Engineer: The target is a bacterial NIPSNAP domain-containing protein.

Target sequence: MIYELRTYQMKMGEIPQYLAIAENKLLPALSEHGLNPVGFWTTDIGTLNEVVHLWAYQDLNERQEKWSKWAEDPRRPEFLKELSRIIISQSNKILSPVAFSGLR

Starting minibinder sequence: SVTMKDIEELAALVRKLAKMAEEAETEEQFAEGAKYAREVSQGLAQAAVETQKDLDAAEPGSEEALANEDKLFQLKSLYAISEQLLWFFKPNNM

Here is the predicted structure of the unmutated complex.
Amino acid sequence: MIYELRTYQMKMGEIPQYLAIAENKLLPALSEHGLNPVGFWTTDIGTLNEVVHLWAYQDLNERQEKWSKWAEDPRRPEFLKELSRIIISQSNKILSPVAFSGLR
Amino acid sequence: SVTMKDIEELAALVRKLAKMAEEAETEEQFAEGAKYAREVSQGLAQAAVETQKDLDAAEPGSEEALANEDKLFQLKSLYAISEQLLWFFKPNNM
């Protein structure tokens, strides 16, 4: 297994709107393509206005396949337009678990 | 197995992507760039997965293991660049 940690900086006050979009529209659409996050968080203490999610894949081939199917989804352009008004920046890390990790 | 020649060919494709990114102006050019970047990232992902299997099968610390570690580092570096170029053409995860 490999993992991807995604971190998003939101405009001040926009986390509730981001979470509503994610819960009601975005995550259901991603789930149709087999994309379901392992975890989905807001940062409670630390960096303000931040959302974090963790994704799991068998390998990089699975990551490429699933996100390519999402890229072809006709709903994606509208989601990108909505989210671009809320998200300031994003970053990611693709992670390899070590032998003693609970997530391997 | 993935050869150094294979990696050189993939690196050339990444350089072509970078040039496409420098020259892209129209929505169609951005869409073409995104499609091609996705194909290059897929090829790099396949090569990285294959090279990881070769590394896992090699005797730790052997010349074979060291060679596959070097190949894997190069492939992952190229993959990171190809993903940044994909984000340039068509931002993911917004």

Analyst: All structures and outcomes here come from computed predictions of the interface, and none is confirmed by experiment.

Engineer: What does S41G/K90H/N92I do in the binder?

Analyst: The modelled interface improves, and these edits carry forward. In the binder's tail loop, H90 hydrogen-bonds to target R76, where lysine puts like charges together. Binder I92 settles against target L80, S84 and I87, a largely nonpolar patch the asparagine misses. Position 41 only grazes target Q64 either way, so the loop edits probably matter most.

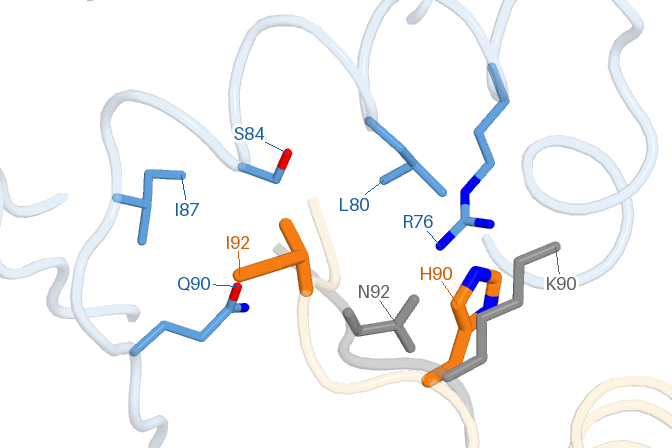
N92I and K90H, with old side chains in gray overlaid on the new pose, new ones in orange, and target R76, L80, S84 and I87 in blue. In every panel, a dashed line is a polar contact in that particular model; the text goes by what most predictions agree on, which may be fewer bonds.

Engineer: And Y79N/E83G, in the binder's third helix?

Analyst: It scores far below the best design so far. The edits remove a tyrosine that rests on target L60 and hydrogen-bonds to R63 and Q64, plus a salt bridge to target R63. The variant cannot be placed reliably, so its contacts are unknown.

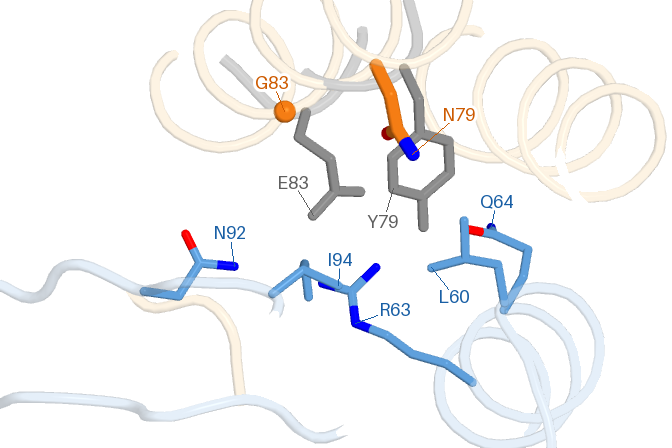
Y79N and E83G with target L60, R63 and Q64.

Engineer: How does Q42K/N93S fare?

Analyst: The modelled interface is essentially unchanged, and neither edit is kept. Lysine in the second helix loosens contact with target Q64. Serine in the loop trades a backbone hydrogen bond with target Y8 for further bonding to target Q90.

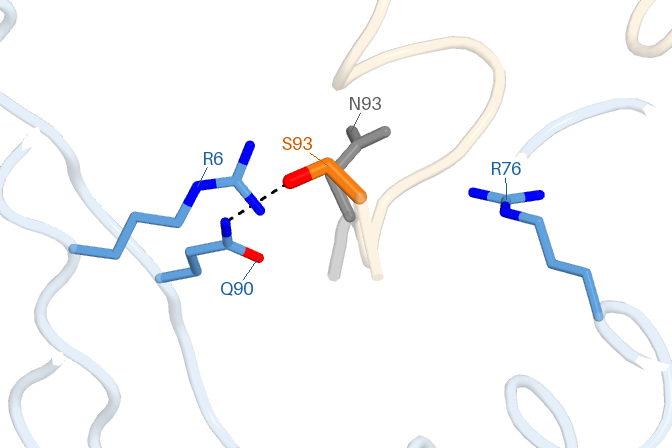
N93S with target R6, R76 and Q90.

Engineer: What about Q46H/H90D?

Analyst: This trial scores above the best design so far and replaces it. Binder D90 turns the hydrogen bond with target R76 into a salt bridge, while H46 keeps the backbone bond to target N61. Charge pairing is a likely reason, though the edits are not separated.

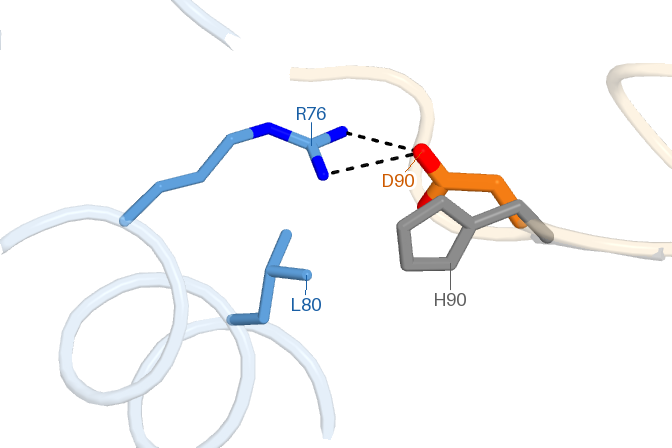
H90D with target R76 and L80.

Engineer: What happens with Q42K/L66E?

Analyst: It scores about level and is set aside. Lysine gives up the glutamine's hydrogen bond to target N61 and its close fit against Q64, apparently at little cost. Binder position 66, in the third helix, has no lasting target contact either way.

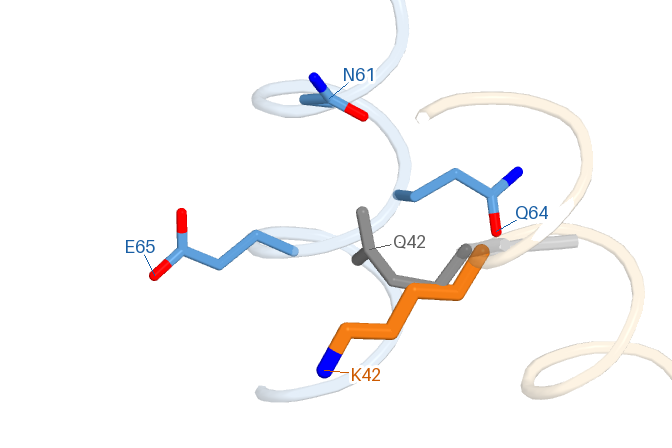
Q42K with target N61, Q64 and E65.

Engineer: And R38P/D90T?

Analyst: The modelled interface deteriorates. Proline loses the arginine's contact with target S68 and A71, and may strain the binder's second helix. Threonine has no charge to pair with target R76 and disengages. Either edit could be responsible.

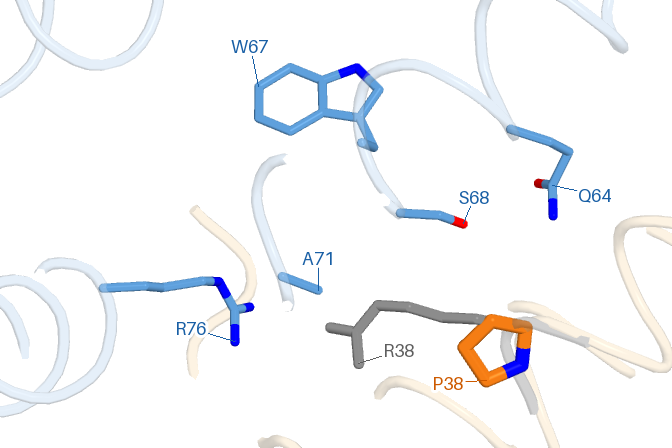
R38P with target Q64, S68, A71 and R76.

Engineer: What comes of H46M/E83K?

Analyst: The modelled interface deteriorates sharply. Binder position 83 loses its salt bridge to target R63, and position 46 its backbone bond to target N61. Offering that arginine a positive partner instead of a negative one plausibly explains much of the drop.

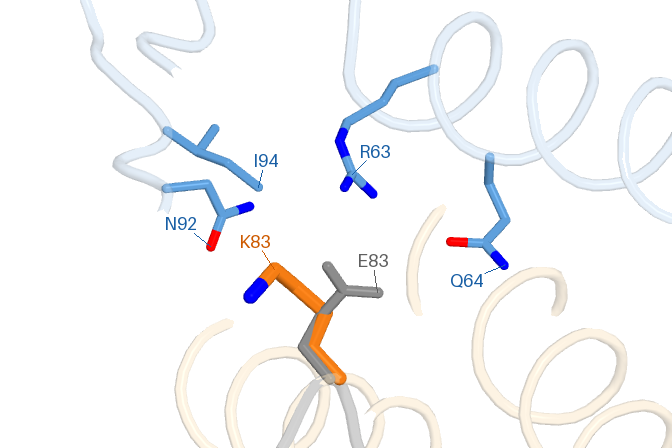
E83K with target R63, Q64 and N92.

Engineer: How about D90Q/M94Q, both in the loop?

Analyst: That scores below the best design so far. The salt bridge to target R76 becomes a hydrogen bond. Binder M94 occupies a pocket of target Y8, L26, H53, W67 and L83; glutamine bonds to target Y18 but leaves H53 and W67. An amide probably suits this largely hydrophobic pocket less well.

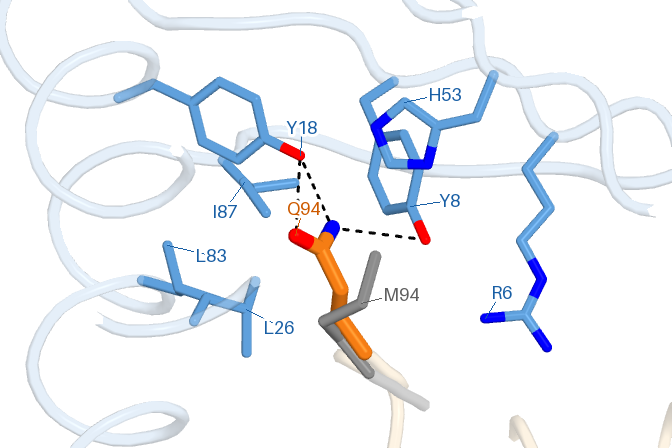
M94Q with target Y8, Y18, L26, H53 and L83.

Engineer: What does Y79L/I92G give?

Analyst: A large deterioration in the modelled interface. Leucine still meets target L60 but cannot make the tyrosine's hydrogen bonds to R63 and Q64. Glycine keeps a backbone bond to target Q90, yet has no side chain to cover target L80, L83, S84 and I87.

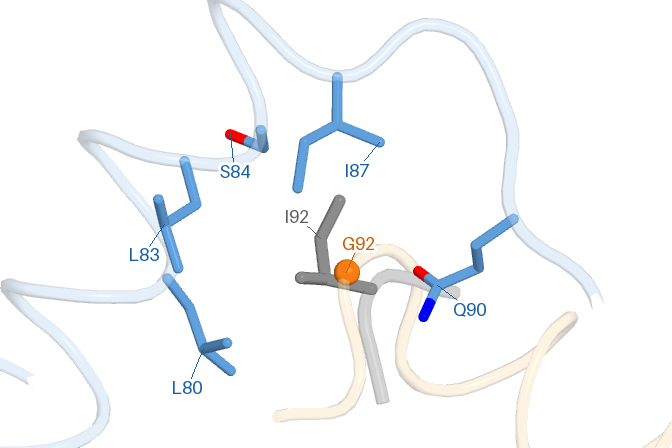
I92G with target L80, L83, S84, I87 and Q90.

Engineer: And Y79I/D90N/M94I?

Analyst: This trial scores below the best design so far. Binder I79 only brushes target L60, and neutral N90 forfeits the salt bridge to target R76. Binder I94, shorter in reach than methionine, retains target Y8 and L26 but misses H53, W67 and L83. The losses cannot be ranked individually.

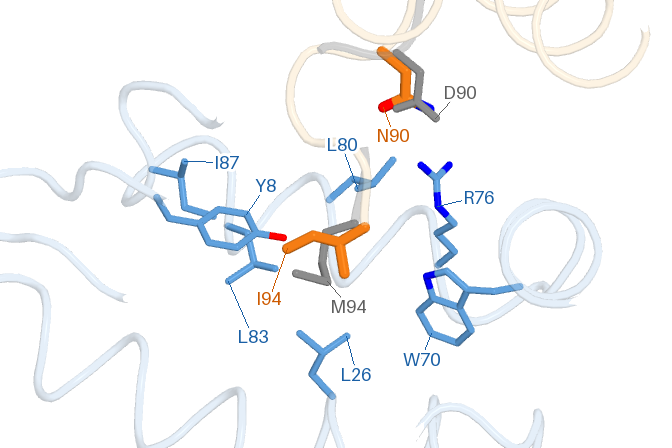
M94I and D90N with target Y8, L26, R76 and L83.

Engineer: Where does Q42L/E83A land?

Analyst: It scores far below the best design so far. Leucine stays against target Q64 without the hydrogen bond to N61, and alanine cannot reach target R63. Since Q42K/L66E tolerates losing that same hydrogen bond, the missing salt bridge is the likelier cause.

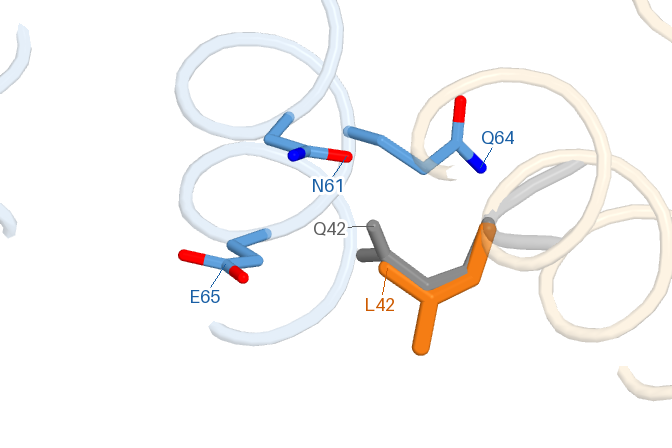
Q42L with target N61, Q64 and E65.

Engineer: What about A45I/E83K?

Analyst: The modelled interface deteriorates greatly, with no dependable placement of the binder. Isoleucine might crowd the spot where binder A45 meets target L60, while lysine again removes the acid facing target R63. There are no new contacts to check either idea against.

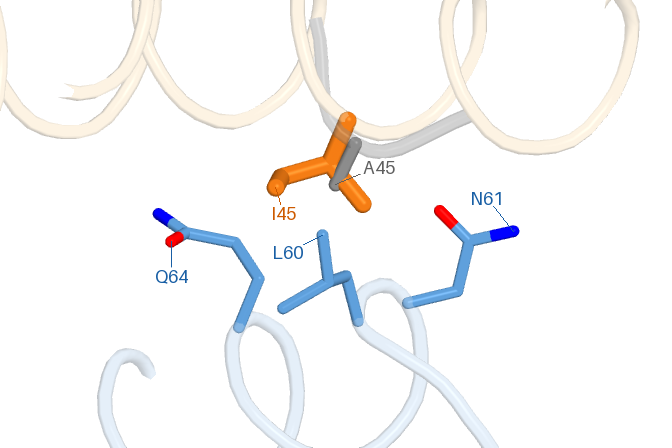
A45I with target L60, N61 and Q64.

Engineer: How does Q42K/W87L do?

Analyst: The modelled interface improves, and both edits stay. The contacts do not readily explain it: binder K42 and L87 only skim target Q64 and Q90, respectively, where their predecessors sit snugly, although binder Y79 gains contact with target I94. The level results of earlier Q42K trials hint at W87L without isolating it.

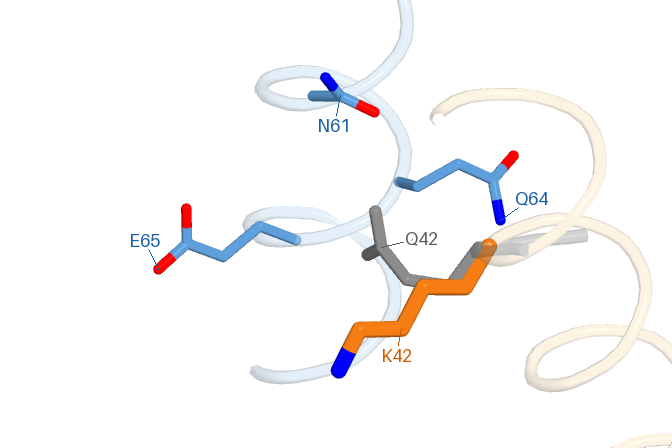
Q42K with target N61, Q64 and E65.

Engineer: And A80N/M94F?

Analyst: It scores above the best design so far and takes its place. Phenylalanine keeps the methionine's contacts with target Y8, L26, W67 and L83 and also reaches L30 and H53. Binder position 80 stays clear of the target, so the likely gain is an aromatic ring filling the pocket more completely.

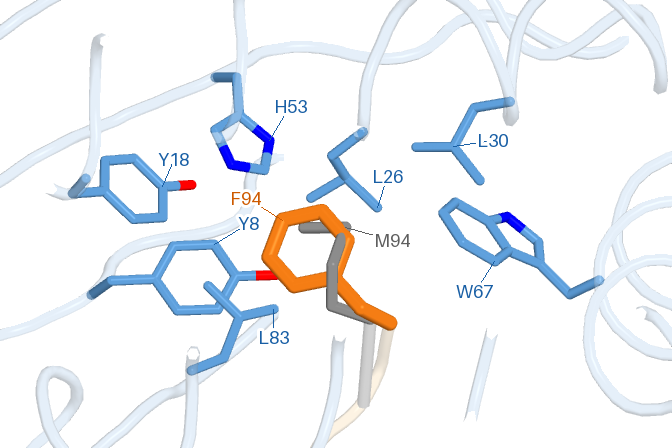
M94F with target Y8, L26, L30, H53, W67 and L83.

Engineer: What follows from R38Q/A45V/V49R, all in the second helix?

Analyst: The modelled interface deteriorates steeply. Glutamine lets go of target S68 and A71, valine shifts contact from target Q64 to N61 while keeping L60, and arginine loses target D59. Binder H46 also loses its backbone bond to target N61, so added bulk may disturb how the helix sits.

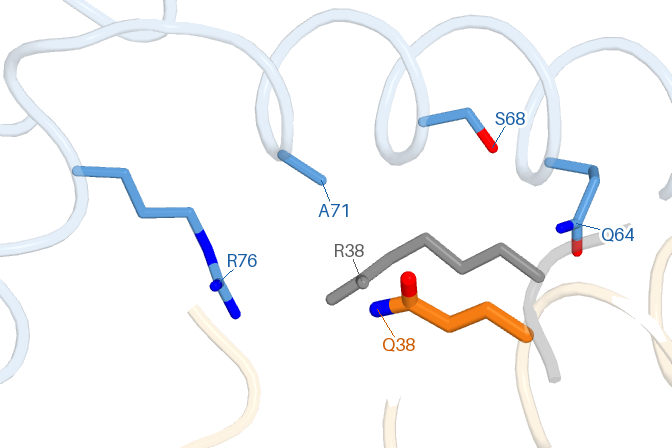
R38Q with target Q64, S68, A71 and R76.

Engineer: What about Y79L/N93Y/F94W?

Analyst: That scores far below the best design so far. Leucine again drops the hydrogen bonds to target R63 and Q64, and binder Y93 loses target Y8 while bonding to target N92. Tryptophan reaches target Y18 and W55 but leaves W67. With the other losses alongside, this does not show that it is too large.

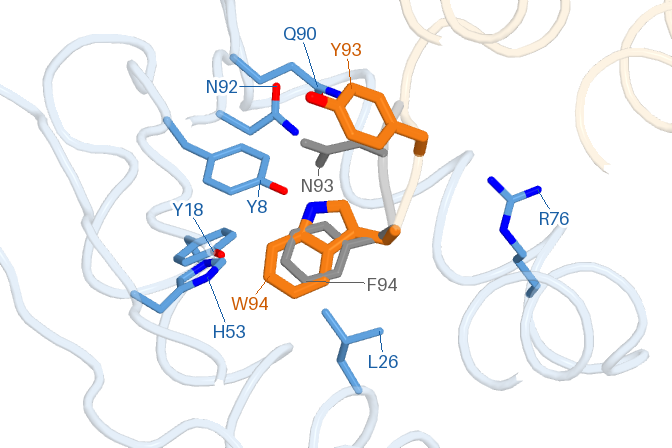
F94W and N93Y with target Y8, Y18, L26, H53, Q90 and N92.

Engineer: And H46R/N93D?

Analyst: The modelled interface deteriorates. Arginine keeps only the backbone bond to target N61, losing the histidine's side-chain hydrogen bond and close fit. Binder D93 gains a salt bridge to target R6 but lies near target E4, whose like charge may offset it.

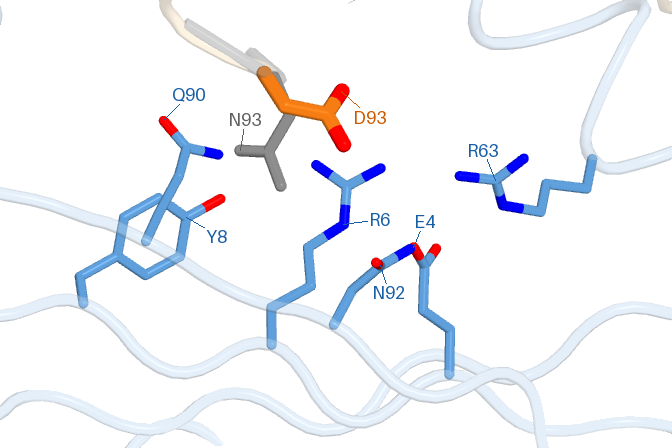
N93D with target E4, R6, Y8 and Q90.

Engineer: Which design is best overall?

Analyst: The one carrying S41G/Q42K/Q46H/A80N/W87L/K90D/N92I/M94F. It scores far above the start, and its interface is predicted with confidence.

Final sequence: SVTMKDIEELAALVRKLAKMAEEAETEEQFAEGAKYAREVGKGLAHAAVETQKDLDAAEPGSEEALANEDKLFQLKSLYNISEQLLLFFDPINF

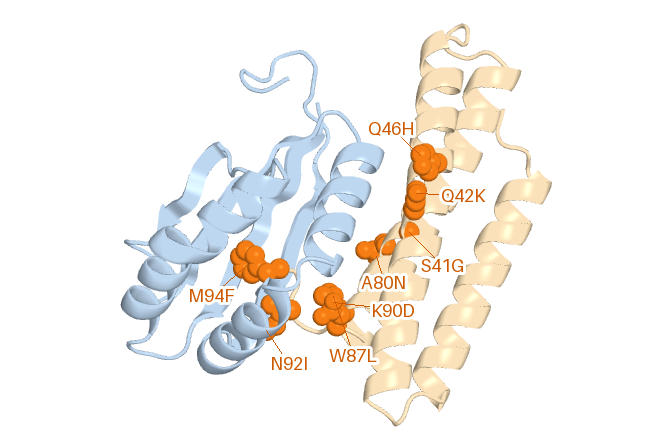
The whole final complex, with the target pale blue, the binder pale orange and side chains that differ from the start as orange spheres.

Engineer: What does this target want from a binder?

Analyst: In the binder's tail, the predictions favor an acid at 90 facing target R76, a hydrophobic side chain at 92 against target L80 and L83, a neutral asparagine at 93, and phenylalanine at 94 in the pocket around target Y8, L26 and W67. In the third helix, they favor Y79 for its hydrogen bonds and E83 for its charge, both engaging target R63. In the second, they favor R38, small A45, H46 and V49 along the target's stretch from D59 to A71.

Because the edits come in groups, each preference is an inference. Still, the predictions argue against neutralizing either acid, reversing the charge at binder position 83, replacing Y79, stripping the side chain from 92, making 94 polar, or adding bulk at 45 and 49.